A phenylalanine on an exposed strand is the landmark of this site: it gives a binder a flat aromatic face to press against, with leucines and acidic residues close by. The target is an FeS cluster biogenesis domain-containing protein, from a family that helps build iron-sulfur clusters. The binder is a nanobody of 113 residues. Every structure and every verdict below was computed, and nothing was tested at the bench.

Target sequence: MAVELTEAAAKQVRELKRAQNLPENVFLRMGVKGGGCSGLSYSLEFDSEIGTHDKEFEIDGIRVVVDKKSYLYLNGTTLDYVQQGLTGGFTFLNPSAKSSCGCGTSFSA
Starting nanobody: EVQLVESGGGVVQPGGSLRLSCVASRIILRYNIMAWYRQTPGNQRDWLATITSGGRTNYADSVKGRFTVSRDNAKNTVYLQMNSLRPEDTALYYCRDDTFGYWGQGTLVTVSS

Modelled complex:
Amino acid sequence: MAVELTEAAAKQVRELKRAQNLPENVFLRMGVKGGGCSGLSYSLEFDSEIGTHDKEFEIDGIRVVVDKKSYLYLNGTTLDYVQQGLTGGFTFLNPSAKSSCGCGTSFSA
Amino acid sequence: EVQLVESGGGVVQPGGSLRLSCVASRIILRYNIMAWYRQTPGNQRDWLATITSGGRTNYADSVKGRFTVSRDNAKNTVYLQMNSLRPEDTALYYCRDDTFGYWGQGTLVTVSS
């Protein structure tokens, strides 16, 4: 099993890259960092450099990279994009997470 | 965790200047759209300025000509230079990553004599 993107998330990532004319070698990096109210937090960034321990995926034409340690937590998650009210945002859907912080970006394993 | 930390706020006289900084940790800002917002008590956050990854800027009419947004990707930092400050500019100033939606905690700017 790997990481997944909903159609909405994939569309938003493509639009963000297109709107800024980002180079084709720029990819979406997903990670898990220590910190946040529940001890772990998800991270998203655009990056262009691949490390030796990175896992690469192609999902709906989106190049996604996850370091080996982060993949321990991200395997089986889905990235979504939700437009609610006046703002939208990326969110991780993880049915195996034991809890999440009210801020929506933290979890405990 | 990903953090955006604003600094450089303080008390300044009308007509004065301040330079705000926003330093990111655990995220690289190089390919992101960055923005500044401000909030006064009892009001929603107002957008002030945007800077793209390539350096193209855009400003709200209320600050155009007085505020300048810039970035230093090597330092993972975004700046807001604020000139000709007025009492109406008193607010809590926020840095935001408009690409992925990360917010800073804000730095207070007070313009008073």

Numbering simply runs along each chain, not by an antibody scheme. The phenylalanine is the target's F46. In the starting model, the binder's CDR3 residues F100 and T99 lay against it, with F100 also covering the target's L28, L44, E45 and F90. Y31 in CDR1 reached F46 as well, along with L22, V26, D47 and S48. I33 in CDR1 and S53 in CDR2 met the target's Q20, while the framework residues E1 and V2 met G34, G35, G36 and S43.

The first mutant carried I to S at position 28, in CDR1. It was predicted to be beneficial and became the baseline. The backbone of residue 28 hydrogen-bonded to the target's E45 both before and after, so the greasy side chain was not needed for that contact. A small polar side chain probably suits this spot beside an acidic residue better.

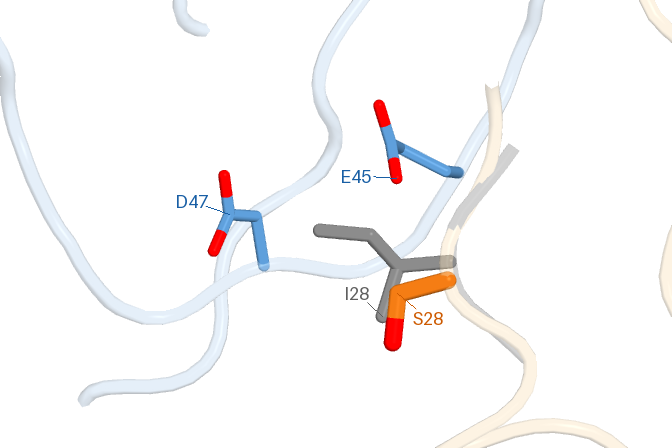
I to S at position 28 (old side chain gray, new one orange), with the target's E45 and D47 in blue. Throughout, dashed lines are the polar contacts of just the one model drawn; the discussion ignores those that don't recur across predictions.

Next came I to P at position 33, also in CDR1. This was predicted to be strongly deleterious, so the baseline stayed. I33 had rested on the target's Q20; with proline, the model no longer settled on a reliable placement. Proline's rigid ring may not suit the backbone shape this loop needs.

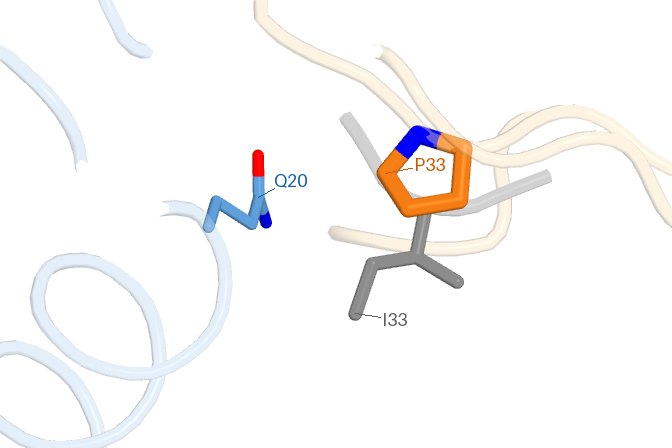
I to P at position 33, with the target's Q20.

At position 100, in CDR3, the substitution was F to G. The prediction was strongly deleterious, and the mutant was dropped. F100 had covered the target's L28, L44, E45, F46 and F90, and glycine has no side chain to replace any of that. Without it, the predicted placement became unreliable, which fits a loss of hydrophobic contact.

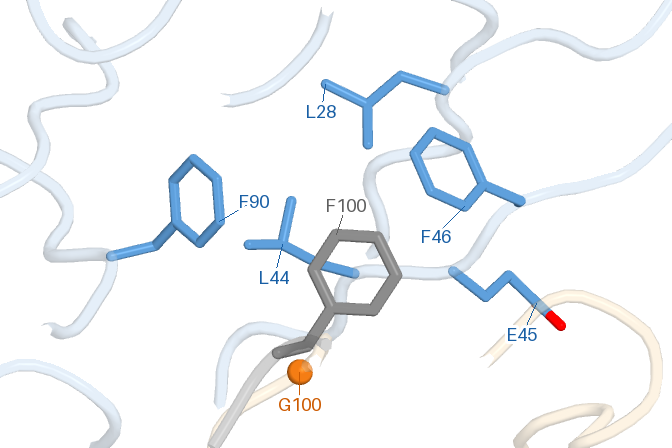
F to G at position 100, laid onto the earlier design's pose, with the target's L28, L44, E45, F46 and F90.

Position 28 was then changed again, from the baseline's S to P. This one was predicted to be deleterious, and S28 remained. The backbone hydrogen bond to the target's E45 disappeared, leaving only side-chain packing against the same residue. Proline restricts the backbone, which probably explains the lost bond.

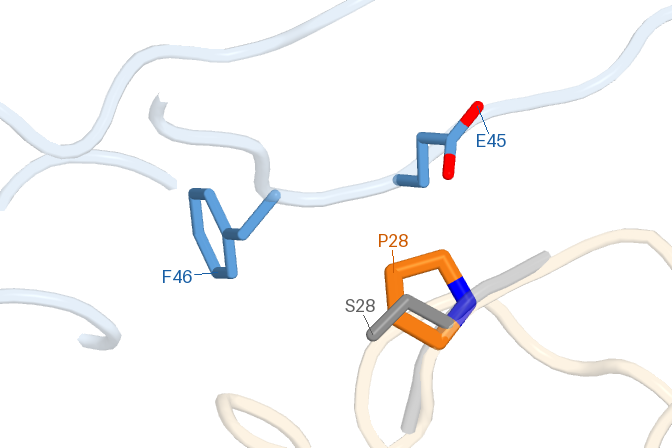
S to P at position 28, with the target's E45 and F46.

A triple mutant followed: L to I at position 29, N to S at position 32 and T to S at position 99. Together they were predicted to be strongly deleterious, and none was kept. L29 had made no steady contact with the target, N32 had only brushed Q20 and F46, and T99 had rested on L16 and F46. The new placement was too uncertain to read, so the contacts cannot say which substitution did the harm.

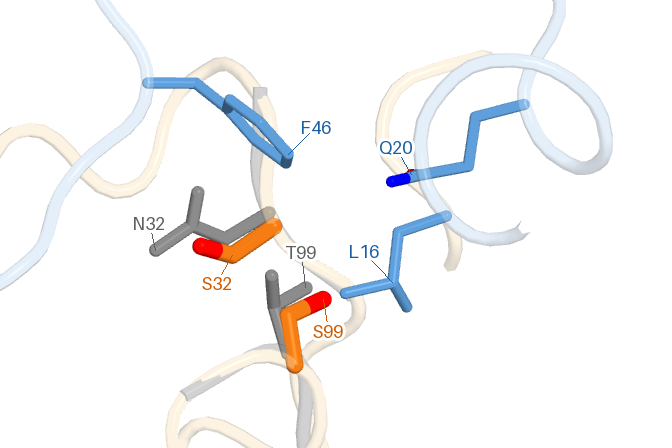
T to S at position 99 and N to S at position 32, laid onto the earlier design's pose, with the target's L16, Q20 and F46.

Another triple combined I to Y at position 33, S to T at position 53 and Y to I at position 102. It was predicted to be strongly deleterious, and the baseline held. I33 had packed against the target's Q20, S53 had hydrogen-bonded to Q20 through backbone and side chain, and the side chain of Y102 had hydrogen-bonded to the backbone of L44. Isoleucine cannot form that last bond, but the blame cannot be divided among the three.

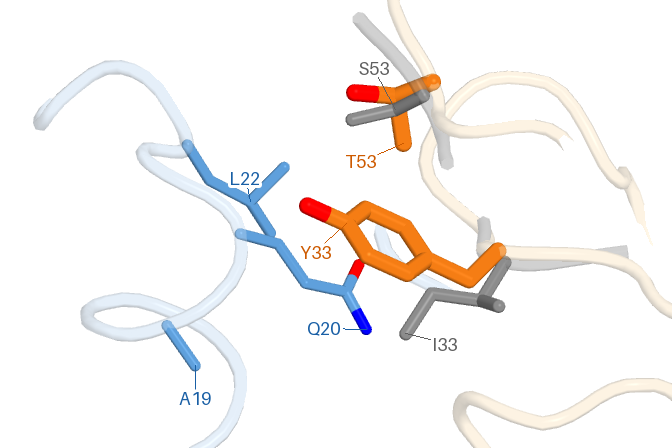
S to T at position 53 and I to Y at position 33, with the target's A19, Q20 and L22.

A subtler mutant had I to L at position 27, in CDR1. It was predicted to be deleterious, so I27 stayed. Isoleucine had packed against the target's E45, whereas leucine made only glancing contact with E45 and L44. The two side chains match in size and greasiness, so the difference in branching is the likeliest reason.

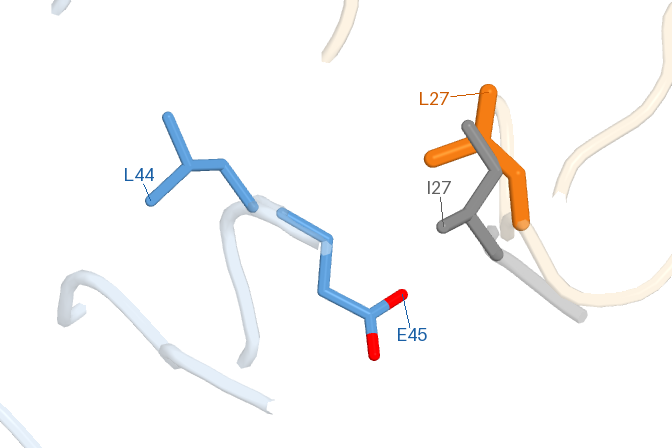
I to L at position 27, with the target's L44 and E45.

Three substitutions came together next: S to N at position 53, T to Y at position 99 and Y to H at position 102. The prediction was strongly deleterious, with nothing carried forward. The baseline's contacts here were those of S53 with the target's Q20, T99 with L16 and F46, and Y102 with the backbone of L44. No dependable placement came back. Tyrosine is much larger than threonine and may crowd position 99, but this mutant does not isolate that effect.

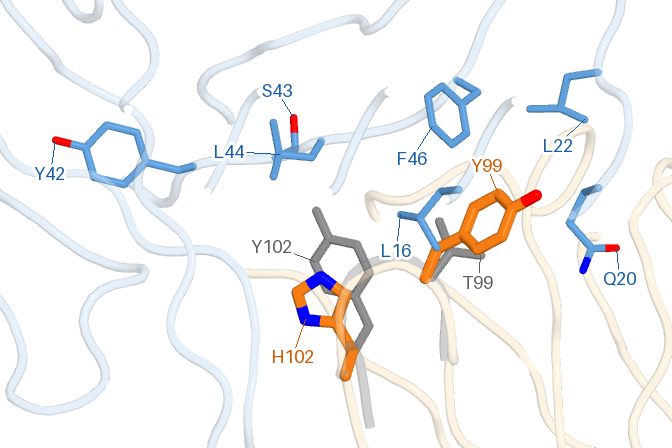
T to Y at position 99 and Y to H at position 102, with the target's L16, Q20, L22, Y42, S43, L44 and F46.

Position 99 was then tested alone, T to I. This was predicted to be strongly deleterious, and T99 was retained. Isoleucine still packed on the target's L16 and F46, so the local contacts looked intact, but I27 lost its packing on E45. The added bulk may have shifted the binder slightly, though the contacts only partly account for so large a drop.

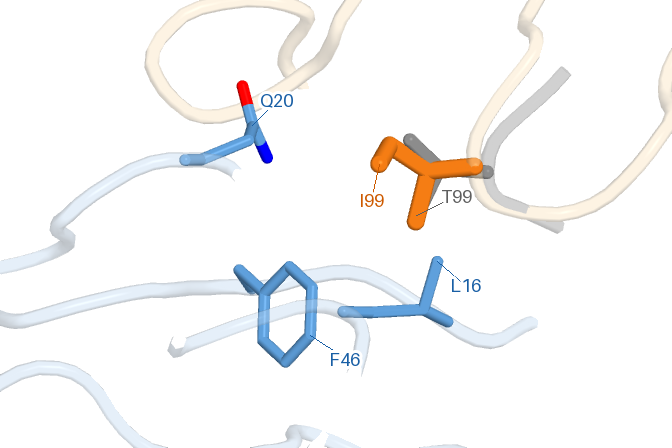
T to I at position 99, with the target's L16, Q20 and F46.

The next mutant had R to S at position 26, at the start of CDR1. It was predicted to be neutral, and the baseline was left as it was. R26 had packed against the target's K33; serine only grazed K33 and E45. Arginine and lysine are both positively charged, so giving up that contact probably cost little.

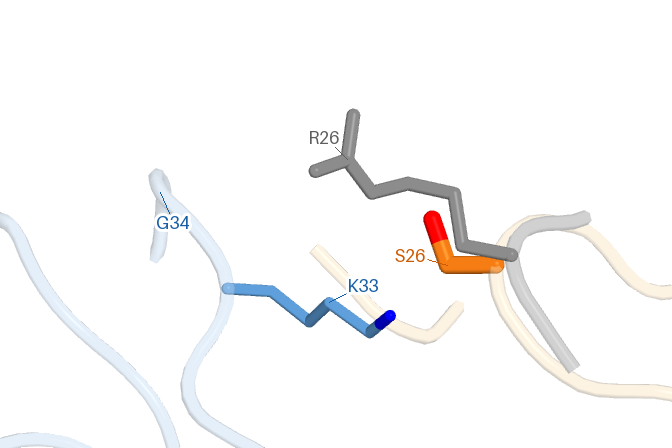
R to S at position 26, with the target's K33 and G34.

Then S to I at position 28, I to P at position 33 and T to V at position 99 were made together. The triple was predicted to be strongly deleterious and went no further. The baseline's backbone bond from S28 to the target's E45, the packing of I33 on Q20 and that of T99 on L16 and F46 could no longer be placed reliably. Proline at 33 had already been predicted to do this much harm alone, so the other two remain unjudged.

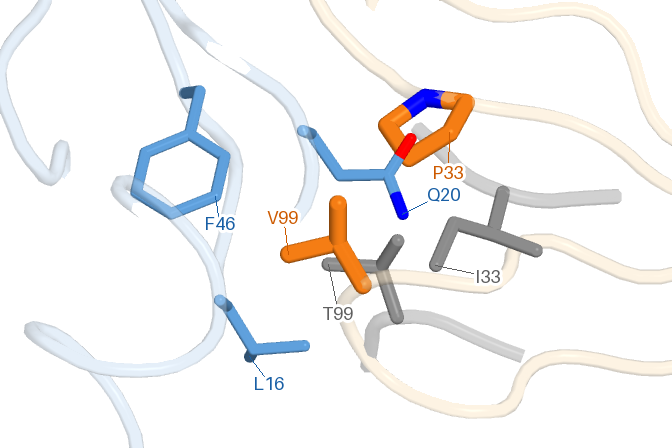
T to V at position 99 and I to P at position 33, with the target's L16, Q20 and F46.

The following mutant joined T to S at position 52, S to P at position 53 and Y to F at position 102. It was predicted to be strongly deleterious, and the baseline survived. P53 lost both hydrogen bonds to the target's Q20, and F102 swapped its bond to the backbone of L44 for packing on L44 and T105. S52 lost a faint touch on Q20. New contacts appeared, including a salt bridge from the binder's R30 to the target's D47, but they evidently did not compensate. Lost hydrogen bonding is a plausible cause, shared between 53 and 102.

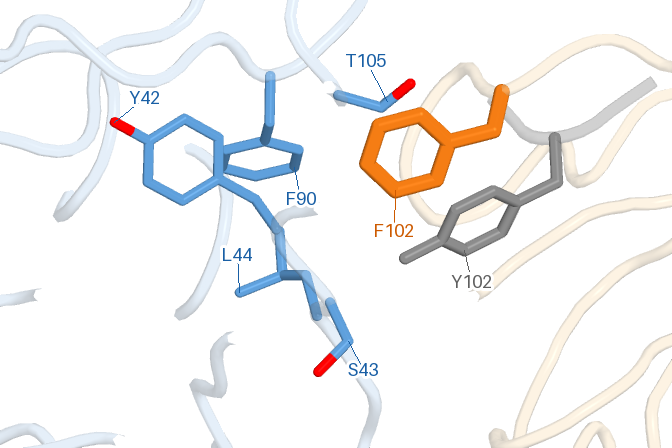
Y to F at position 102, with the target's Y42, S43, L44, F90 and T105.

R to I at position 26, F to T at position 100 and Y to F at position 102 formed another triple. It was predicted to be strongly deleterious and was discarded. R26 had packed on the target's K33, F100 had covered the hydrophobic patch around F46, and Y102 had bonded to the backbone of L44. The placement became unreliable. Threonine is too small to replace phenylalanine's aromatic surface, which may be much of the story, but the trio was not separated.

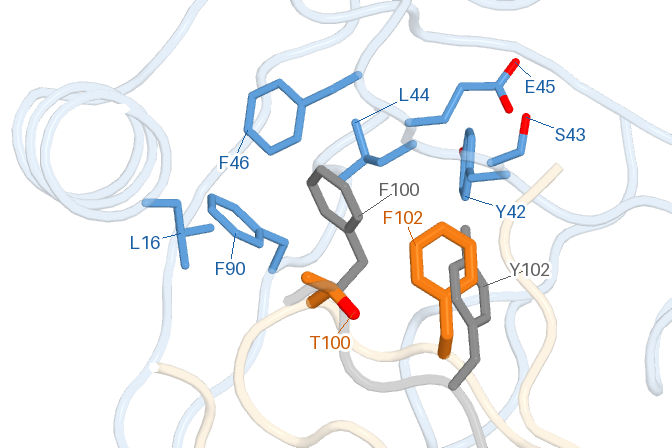
F to T at position 100 and Y to F at position 102, with the target's L16, Y42, S43, L44, E45, F46 and F90.

Y to L at position 31, in CDR1, was tried alone. It was predicted to be deleterious, and Y31 stayed. Leucine kept the backbone hydrogen bond to the target's Q20 and the packing on V26, F46 and D47, but lost L22 and both the packing and hydrogen bond to S48. Leucine has neither the ring nor the hydroxyl of tyrosine, which fits those losses.

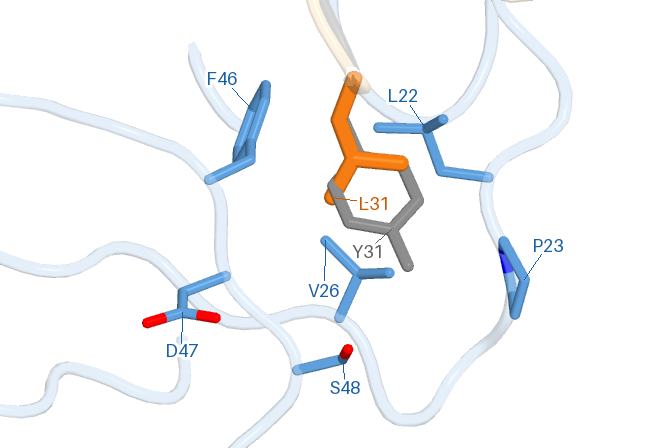
Y to L at position 31, with the target's L22, P23, V26, F46, D47 and S48.

Back at position 100, the substitution was F to Y. Even this close relative was predicted to be strongly deleterious, so F100 was kept. The aromatic ring remained, yet the model lost its reliable placement against L28, L44, E45, F46 and F90. The added polar hydroxyl probably fits poorly among such greasy neighbors.

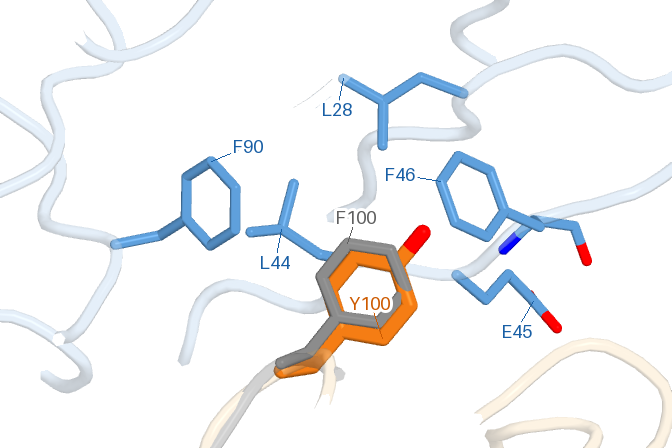
F to Y at position 100, laid onto the earlier design's pose, with the target's L28, L44, E45, F46 and F90.

The next mutant had N to D at position 32. It was predicted to be beneficial, and D32 joined S28 in the baseline. Both asparagine and aspartate made only slight contact with the target's Q20 and F46. The substitution adds a negative charge, but the listed contacts do not explain the gain.

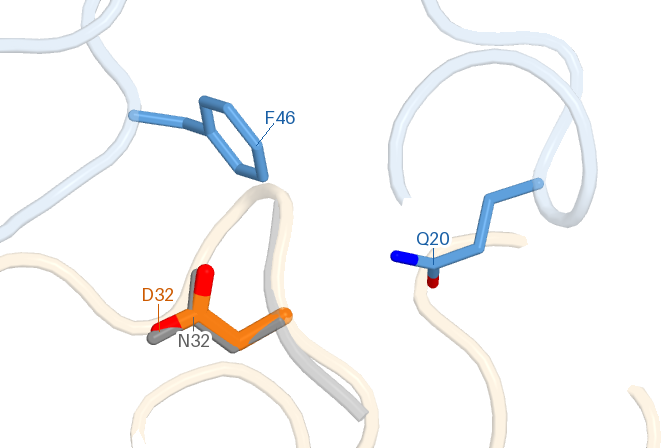
N to D at position 32, with the target's Q20 and F46.

Position 31 was revisited with Y to I. This was predicted to be strongly deleterious, and the baseline stood. The tyrosine's contacts with Q20, L22, V26, F46, D47 and S48 could no longer be placed with any trust. As with leucine, the ring and hydroxyl were gone, which is the likely common problem.

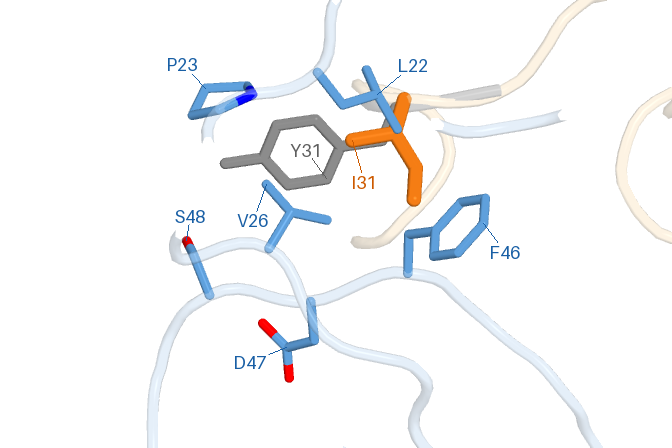
Y to I at position 31, laid onto the earlier design's pose, with the target's L22, P23, V26, F46, D47 and S48.

Then R to D at position 26, L to I at position 29 and T to S at position 99 were combined. The triple was predicted to be beneficial, and all three were carried forward. D26 gave up a side-chain hydrogen bond to the backbone of the target's G34 and only skimmed K33 and E45; I29, like L29, made no steady contact; S99 kept L16 but lost F46. Aspartate's negative charge near K33 may help, but the contacts do not really explain the gain, and no single substitution can claim it.

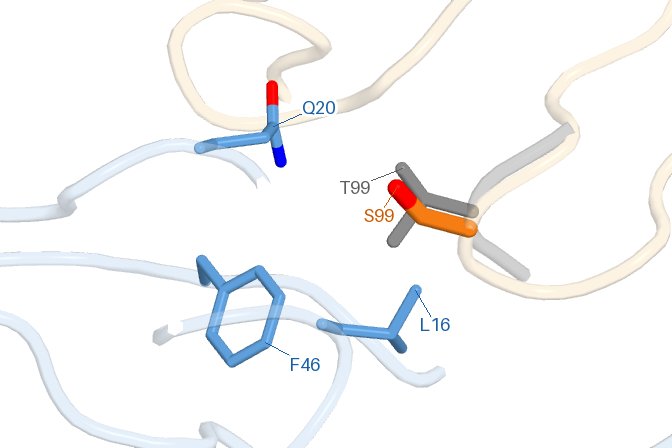
T to S at position 99, with the target's L16, Q20 and F46.

That mutant was the overall best, predicted to be far better than the starting nanobody. It carried D26, S28, I29, D32 and S99.

Final nanobody: EVQLVESGGGVVQPGGSLRLSCVASDISIRYDIMAWYRQTPGNQRDWLATITSGGRTNYADSVKGRFTVSRDNAKNTVYLQMNSLRPEDTALYYCRDDSFGYWGQGTLVTVSS

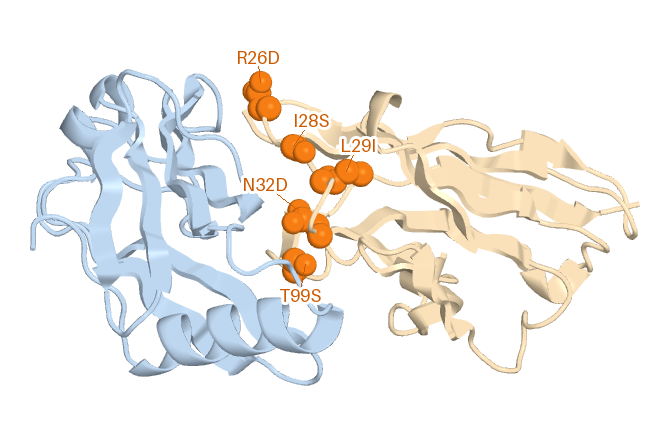
The whole final complex, target pale blue and binder pale orange, with the side chains that differ from the start as orange spheres.

What the predictions favor is a hydrophobic, aromatic anchor at binder position 100, set against the target's L28, L44, F46 and F90. Phenylalanine filled that role, and neither glycine nor tyrosine replaced it. Position 31 favors tyrosine, which combines ring packing with a hydrogen bond to S48; leucine and isoleucine both fell short. Position 27 favors isoleucine over leucine against E45.

Near E45, position 28 favors small, polar serine with its backbone bond intact, so proline is best avoided. Proline is also disfavored at 33, where isoleucine meets Q20. Position 99 favors a small side chain: isoleucine alone was harmful, while serine appeared in both a failing and a successful combination, so its own effect is unsettled. Position 26 seems tolerant, since serine was neutral and aspartate was accepted in company. At 32, aspartate is favored, for reasons the contacts do not show.

S53 and Y102, with their hydrogen bonds to Q20 and to the backbone of L44, look worth keeping, but they were only ever changed alongside other residues, so that advice is tentative. E1 and V2 were never varied, and their contacts with the glycine-rich stretch and S43 are simply a reason for caution.